# Minibinder variants against a coiled coil domain-containing protein

The target is a coiled coil domain-containing protein from Gammaproteobacteria.

Target sequence: MSLKDTLIQKLETQVESWESRLETLRAQFNEYKAKAENHQATEELKEKTAKRIADLKEDIDTARTRLEELRASGESRLSELKSKVEDFLNRRS

Starting minibinder sequence: SLALHGESPRQRALRQIIALTIAVEELADKPGKTEDERRAILEEAASSAGMSKRDVRRALAIIRRNYSRNPRESREGLEQVDALERIAA

Computed backbone of the complex, before any changes:
Amino acid sequence: MSLKDTLIQKLETQVESWESRLETLRAQFNEYKAKAENHQATEELKEKTAKRIADLKEDIDTARTRLEELRASGESRLSELKSKVEDFLNRRS
Amino acid sequence: SLALHGESPRQRALRQIIALTIAVEELADKPGKTEDERRAILEEAASSAGMSKRDVRRALAIIRRNYSRNPRESREGLEQVDALERIAA
């Protein structure tokens, strides 16, 4: 498998993971909101949940931009894109 | 009901599950944390949500079930649940 195909597969796999985790969190919070009343603990939880959702969306958007760049790239740019993708994925450690 | 009414047991359980899910998500996002760091995050989330040790174990089991609907796509979350269940045992 080429370097380009390997980087694309890594990003696609990560996006699938982030999308699944995002959906799980949204579904749990929607159930809570449907059953919750206005409550102080609810507001703090809403803020933490919204922040986590926004962070996942931002990571998904960045990964999709990198996928577009990889798919459009020629050989000469691939080394630069490899570094960007690896730095992006490794920030998480 | 209004803000002056107490939280029902079901509302409390859902709030606790969500609070712990956010902790699991933060750990899945930063998988390089040590066991001591994971313990601290779990204990802070549990304390803030008013959870006993039994509440934590129950919530982790529910979170595992939720991720297990898509286990391949939720592997990172399930790995953190595994680590936290060992801590909470």
């Amino acid at each position: 498998m080429s370097l380009k195909d390997t980087l694309i597969q890594k990003l696609e796999t990560q996006v699938e993971s982030w999308e699944s985790r995002l959906e799980t969190l949204r579904a749990q919070f929607n159930e809570y909101k449907a059953k919750a009343e206005n409550h102080q603990a609810t507001e703090e939880l809403k803020e933490k949940t919204a922040k986590r959702i926004a962070d996942l969306k931002e990571d998904i958007d960045t990964a999709r931009t990198r996928l577009e760049e990889l798919r459009a790239s020629g050989e000469s740019r691939l080394s630069e894109l490899k570094s960007k993708v690896e730095d992006f994925l490794n920030r998480r450690s | 009901s209004l803000a002056l009414h107490g939280e029902s047991p079901r509302q409390r359980a859902l709030r606790q599950i969500i609070a712990l899910t956010i902790a699991v998500e933060e750990l899945a996002d930063k998988p390089g944390k040590t066991e001591d760091e994971r313990r601290a995050i779990l204990e802070e989330a549990a304390s803030s949500a008013g959870m006993s040790k039994r509440d934590v174990r129950r919530a982790l089991a529910i979170i595992r079930r939720n991720y297990s609907r898509n286990p391949r796509e939720s592997r990172e979350g399930l790995e953190q649940v595994d680590a936290l269940e060992r801590i909470a045992a």

All structures and effects on binding are computed rather than measured, and reflect how a predicted interface is judged.

## 1. L14F/E25V

L14F/E25V ranks far worse than the starting sequence, which remains the parent. On binder helix 1, Leu14 originally lies against target Glu31, Tyr32 and Lys35, while Glu25 forms salt bridges with target Arg21 and Arg52. The variant cannot be placed reliably on the target. Valine cannot make those bridges and phenylalanine needs more room, so either mutation could be responsible.

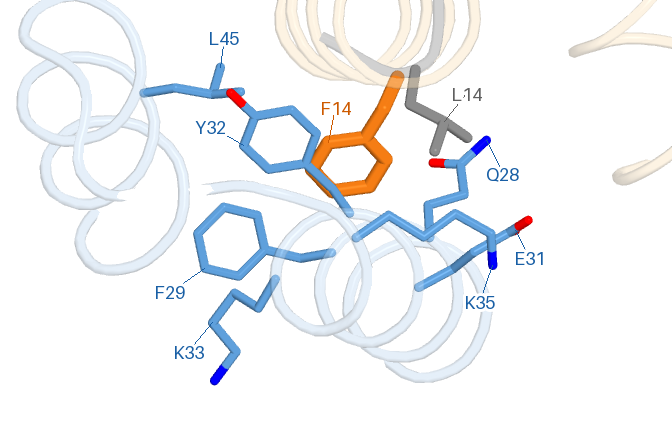
L14F overlaid on the parent pose near target Glu31, Tyr32 and Lys35, with the old side chain gray, the new one orange and target residues blue. Each close-up shows one of several predicted models, with close polar atoms joined by dashes; only those that persist from model to model count as bonds in the text.

## 2. Q11E

Predicted binding is improved by Q11E, and this design becomes the parent sequence. The helix 1 residue stays against target Lys35 and Ala36, but its hydrogen bond moves from the backbone of target Lys35 to that of Glu37. The contacts do not readily explain the gain: the new carboxylate sits near the like charge of Glu37, and binder Asp29 loses its salt bridge to target Arg92.

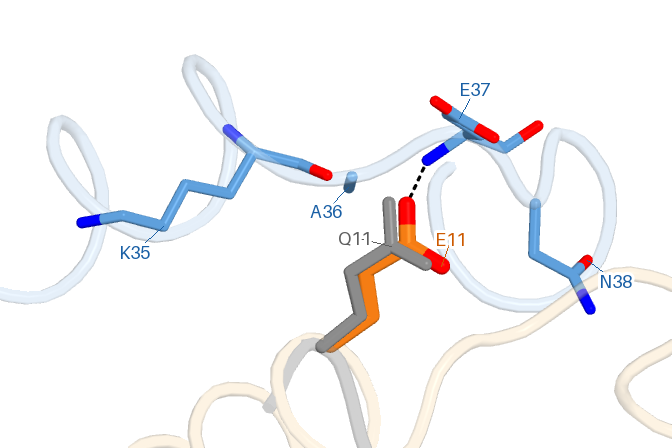
Q11E beside target Lys35, Ala36 and Glu37.

## 3. L14I/N70F

L14I/N70F ranks better, and both mutations are carried forward. Binder Asn70, in a loop, only grazes target Ser20, whereas Phe70 rests against Glu16, Ser17 and Ser20. Binder Ile14 keeps target Glu31 and trades Tyr32 and Lys35 for Gln28. The binder shifts, gaining a hydrogen bond from its Arg69 to target Ser20 and losing one from its Thr21 to target Gln28. The broad phenyl ring plausibly covers more of the target helix, although this design does not separate the two mutations.

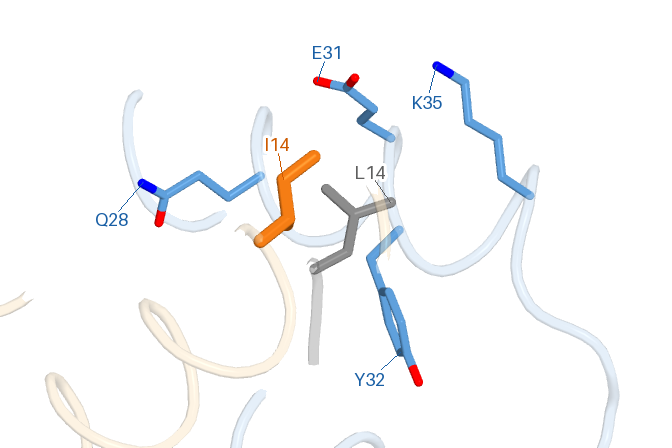
L14I among target Gln28, Glu31, Tyr32 and Lys35.

## 4. F70H

With F70H, predicted binding is much weaker, so Phe70 stays. Histidine gives up target Glu16 and Ser17 and merely brushes Ser20. The binder moves again, and its Arg69 no longer hydrogen-bonds to target Ser20. Since asparagine also makes little contact here, the site appears to prefer a large nonpolar ring to a smaller polar side chain.

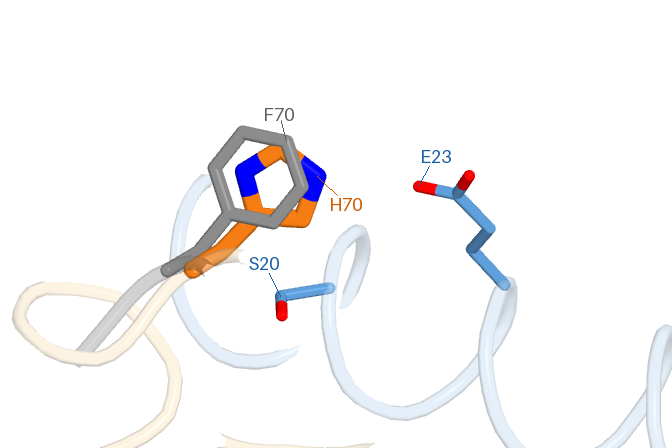
F70H near target Ser20 and Glu23, with the parent binder overlaid on the new pose.

## 5. I22M/E25M

I22M/E25M is expected to hurt considerably. In the parent sequence, helix 1 residue Ile22 contacts target Lys48 and Thr49, and binder Glu25 pairs with target Arg52. No dependable arrangement emerges for the variant. Methionine removes the charge at position 25 and replaces a compact branched group with a flexible one at position 22, and both changes may matter.

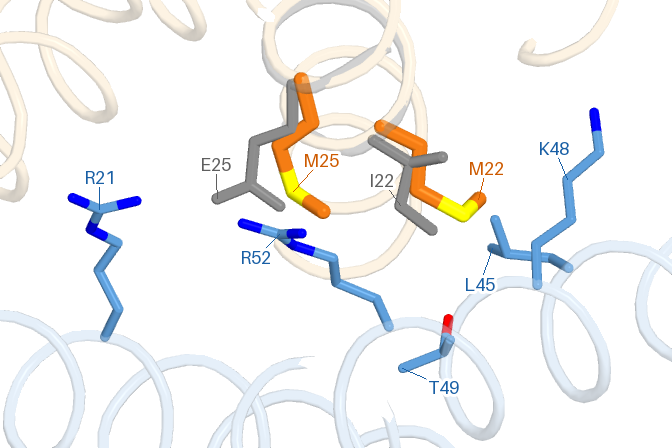
I22M/E25M overlaid on the parent pose near target Lys48, Thr49 and Arg52.

## 6. R15F/N66H

Predicted binding is sharply reduced by R15F/N66H. Binder Arg15, on helix 1, lies against target Tyr32 and Leu45, while Asn66, on binder helix 3, scarcely reaches target Thr24. The new contacts are uncertain. Position 15 is the likelier cause because it is more engaged, but the mutations are not tested apart.

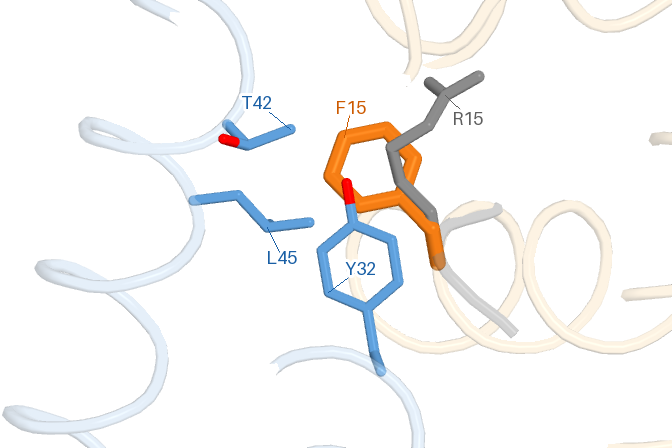
R15F overlaid on the parent pose near target Tyr32, Thr42 and Leu45.

## 7. I18V

I18V ranks far below the parent sequence. On binder helix 1, Ile18 nestles among target Leu25, Gln28, Phe29, Leu45 and Thr49, a largely hydrophobic patch. Valine is just one carbon smaller, yet the binder no longer has a well-defined position. This suggests that the patch needs to be filled closely and that hydrophobic character alone is insufficient.

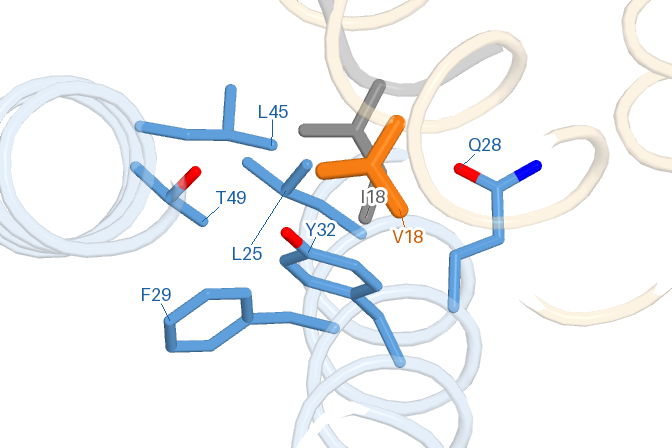
I18V among target Leu25, Gln28, Phe29, Leu45 and Thr49.

## 8. E73L/E76S

The E73L/E76S design has much weaker predicted binding. On binder helix 4, Glu73 lies along target Thr13, Gln14 and Ser17, whereas Glu76 has no consistent partner in the parent. The variant's placement is unresolved. Leucine may suit that polar surface poorly, though an effect of Ser76 cannot be excluded.

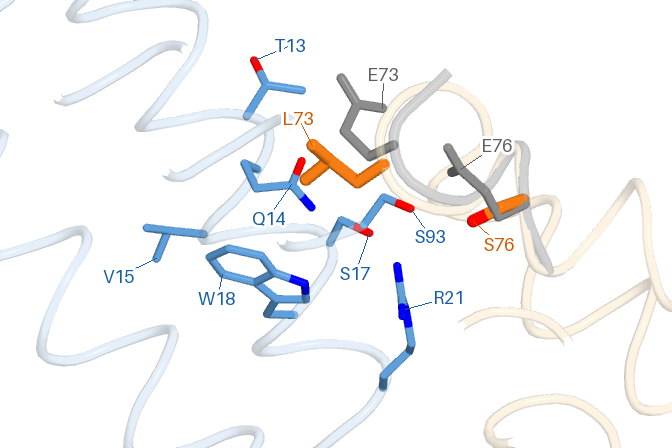
E73L/E76S overlaid on the parent pose near target Thr13, Gln14, Ser17 and Ser93.

## 9. R15Y/I18A

R15Y/I18A ranks far worse. Binder Arg15 and Ile18 sit about a helical turn apart and both contact target Leu45, with Arg15 also reaching target Tyr32. The variant yields no trustworthy complex. Alanine probably underfills the hydrophobic patch even more than valine, and any contribution from tyrosine is unknown.

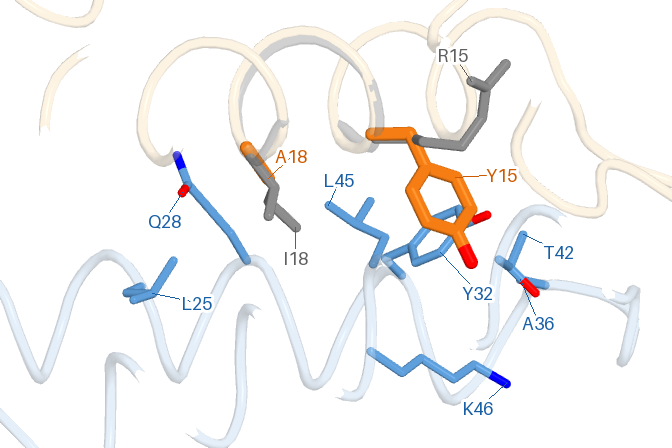
R15Y/I18A overlaid on the parent pose near target Leu25, Tyr32 and Leu45.

## 10. I17T/E73D

Predicted binding is greatly reduced with I17T/E73D. Position 17 of binder helix 1 only skims target Gln28, before and after. Binder Asp73 makes a backbone hydrogen bond to target Ser17, but loses Thr13 and Gln14 and sits against the negatively charged Glu16. The bond from binder Arg69 to target Ser20 also disappears. Shorter reach and charge repulsion at position 73 are plausible causes, although Thr17 may contribute.

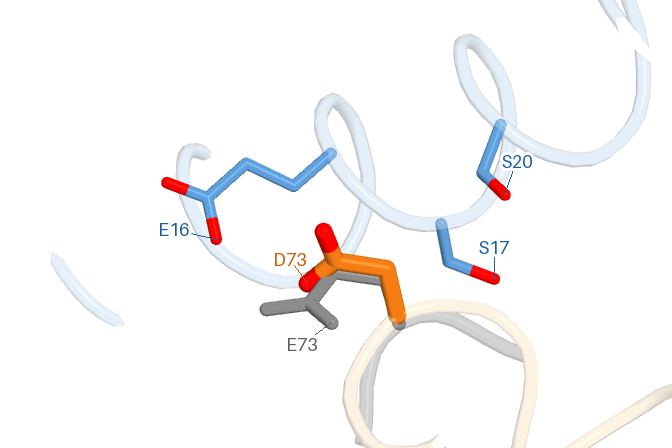
E73D near target Glu16, Ser17 and Ser20, with the parent binder overlaid on the new pose.

## 11. E11Q/E76R

Predicted binding is stronger with E11Q/E76R, which becomes the parent sequence. Binder Glu11 contacts target Lys35, whereas the restored Gln11 lies against target Tyr32 and hydrogen-bonds to its backbone. On binder helix 4, the unengaged Glu76 gives way to an arginine that bonds to the backbone of target Asn90 and touches Ser93. Unlike glutamate, both new side chains can donate hydrogen bonds, which may explain the gain. Neither earns sole credit, especially as glutamate ranks better at position 11 in design 2, before the binder shifts.

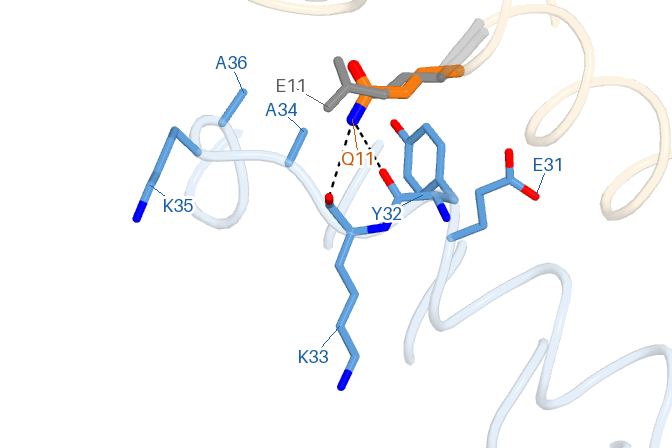
E11Q beside target Tyr32, Lys35 and Ala36.

## 12. E25A/S74D

E25A/S74D ranks far worse than the new parent sequence. Alanine removes the salt bridge from binder Glu25 to target Arg52, and aspartate replaces a helix 4 serine that hydrogen-bonds to target Arg21. Aspartate could in principle pair with that arginine, but no reliable geometry is obtained. The result fits a need for Glu25 without isolating it.

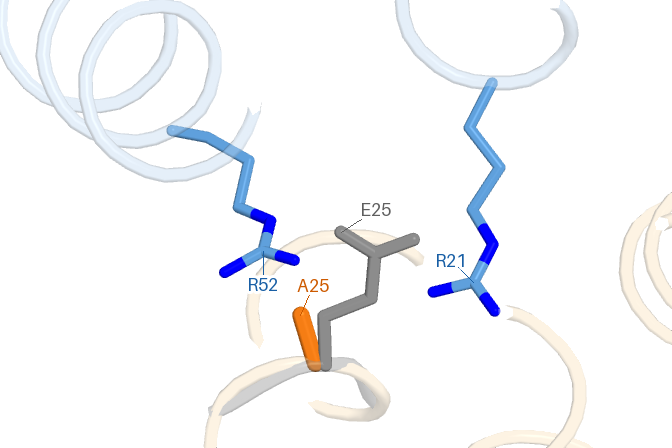
E25A overlaid on the parent pose near target Arg21 and Arg52.

## 13. R15L/Y67E

R15L/Y67E is expected to hurt severely. In the parent, binder Arg15 contacts target Tyr32 and Leu45, and Tyr67 on binder helix 3 leans against target Arg21. Where the variant sits is unclear. Leucine beside a nonpolar patch and glutamate beside an arginine both look complementary, so the loss may reflect the shape and reach of the original side chains.

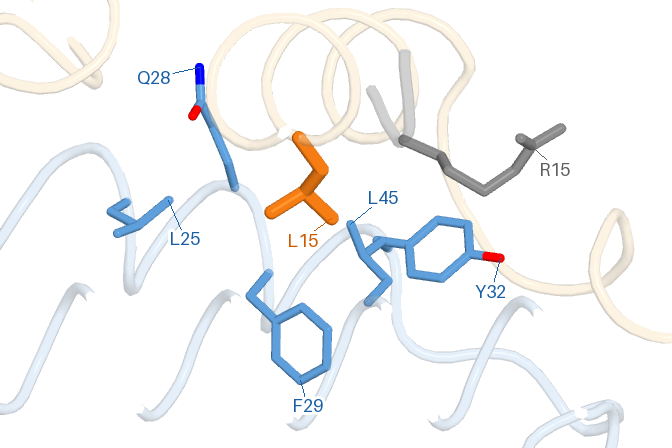
R15L overlaid on the parent pose near target Phe29, Tyr32 and Leu45.

## 14. I18E

I18E makes predicted binding much weaker. Binder Ile18 is surrounded by target Leu25, Gln28, Phe29 and Leu45, and the glutamate variant finds no convincing fit. Burying a carboxylate there would strip away its water without supplying a countercharge, a likely reason for the loss.

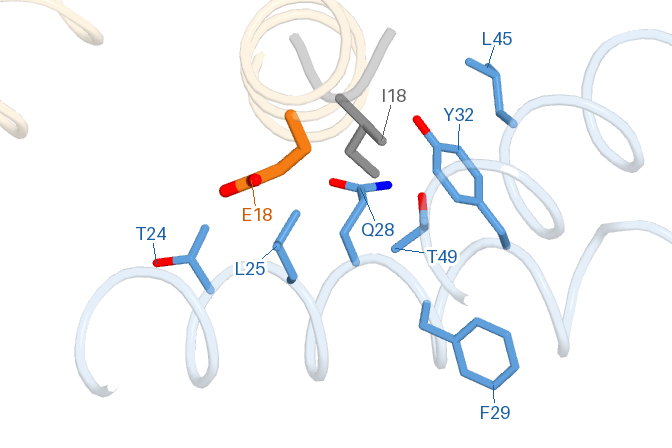
I18E among target Leu25, Gln28, Phe29 and Leu45.

## 15. I14R/I18Q

The I14R/I18Q design ranks far worse. Binder Ile14 contacts target Gln28 and Glu31, next to the patch occupied by binder Ile18. Arginine might pair with target Glu31, but the modelled complex is too uncertain to tell. Polar glutamine at position 18 is the stronger suspect, given the results with valine and glutamate.

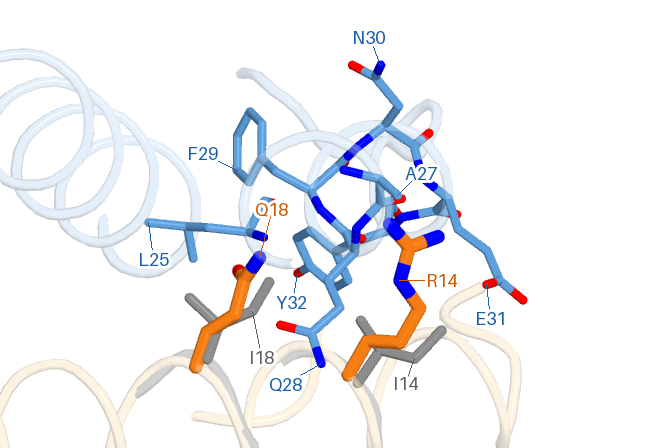
I14R/I18Q overlaid on the parent pose near target Leu25, Gln28, Phe29 and Glu31.

## 16. I22H/R76L

Predicted binding is strongly reduced by I22H/R76L. Binder Ile22 rests against target Lys48, and binder Arg76 bonds to the backbone of target Asn90. The variant has no settled orientation. A leucine side chain cannot donate that bond, and histidine may fit poorly beside the lysine, but the two costs cannot be separated.

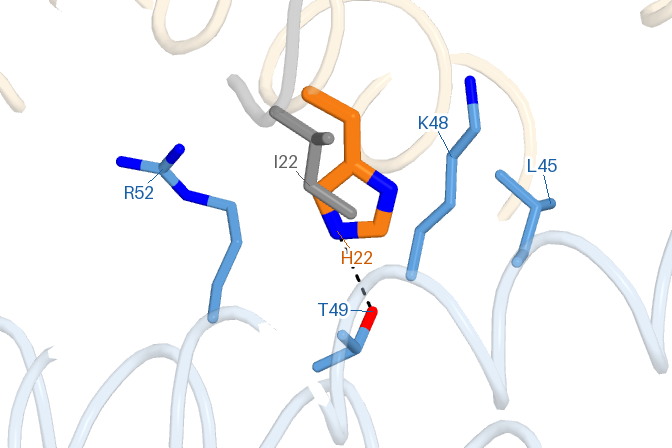
I22H near target Leu45, Lys48, Thr49 and Arg52.

## 17. R15E

R15E ranks far worse than the parent sequence. Binder Glu15 still touches target Tyr32 and Leu45, but its neighbors rearrange. Binder Glu7 and Gln11 lose their hydrogen bonds to target Tyr32, and binder Ile18 exchanges target Phe29 for Tyr32. Arg15 has no salt bridge to the target, so its length or charge may instead support these surrounding contacts.

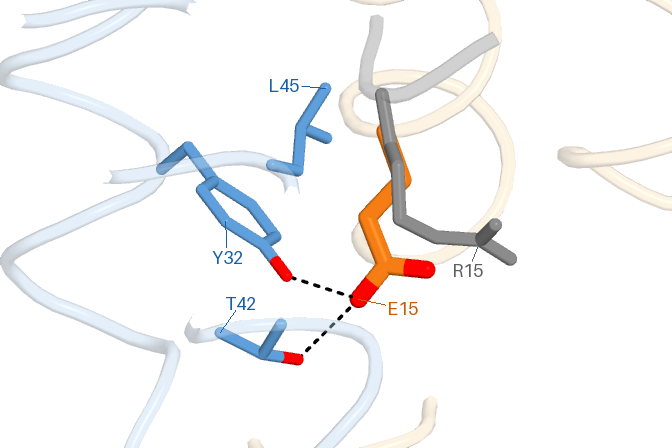
R15E beside target Tyr32, Thr42 and Leu45.

## 18. I17Q/R69S

With I17Q/R69S, predicted binding is far weaker, and the parent sequence is kept. Binder position 17 remains in marginal contact with target Gln28. On binder helix 3, Arg69 hydrogen-bonds to target Ser20, whereas Ser69 has no lasting partner. Binder Tyr67, Glu73 and Ser74 also lose contacts with target Arg21. Serine is probably too short to secure this region, although an effect of Gln17 remains possible.

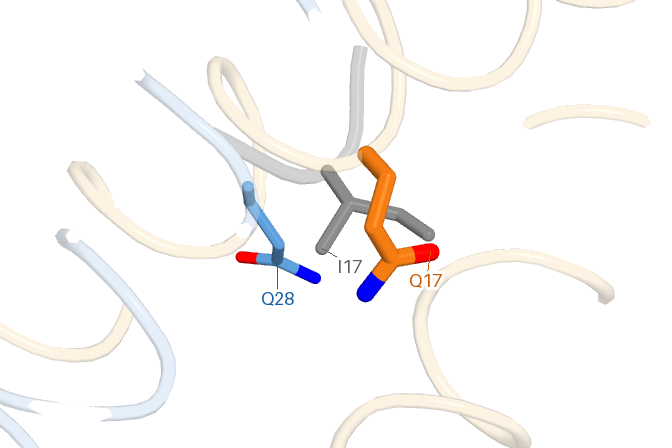
I17Q beside target Gln28.

## Final design and target preferences

Design 11 is the best overall and ranks far better than the start, with a confidently predicted interface. It carries L14I/N70F/E76R, position 11 having returned to glutamine.

Final sequence: SLALHGESPRQRAIRQIIALTIAVEELADKPGKTEDERRAILEEAASSAGMSKRDVRRALAIIRRNYSRFPRESRRGLEQVDALERIAA

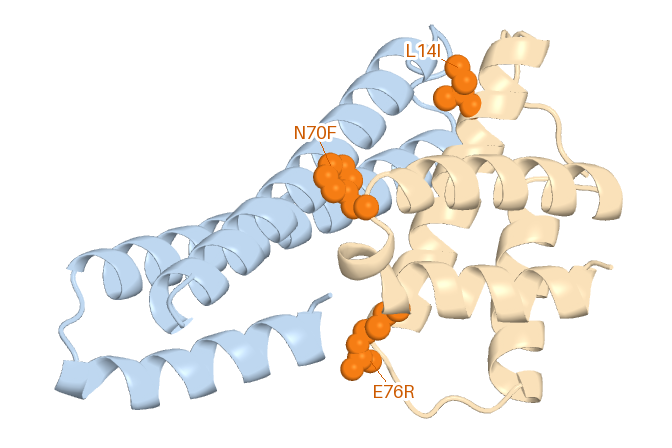
The final complex, with the target pale blue, the binder pale orange and side chains that differ from the start as orange spheres.

The predictions favor a binder whose helix 1 places isoleucine at position 18 against target Leu25, Phe29 and Leu45, and a long arginine at position 15 against target Tyr32 and Leu45. They also favor phenylalanine at loop position 70, over target Glu16 and Ser17. Single mutations support these three preferences.

Paired mutations give less direct support for binder Ile14 and Ile22 on either side of position 18, an acidic Glu25 facing target Arg52, and an aromatic Tyr67 beside target Arg21. The same holds for the polar contacts from binder Arg69, Glu73, Ser74 and Arg76 to target Ser20, Gln14, Arg21 and Asn90, respectively. Binder Ile17 makes little contact, yet both designs that make it polar rank far worse.

The predictions argue against shrinking or charging binder position 18, reversing the charge at 15, or placing a smaller polar ring at 70. More tentatively, they disfavor removing the acid at 25 or shortening the side chains at 69 and 73.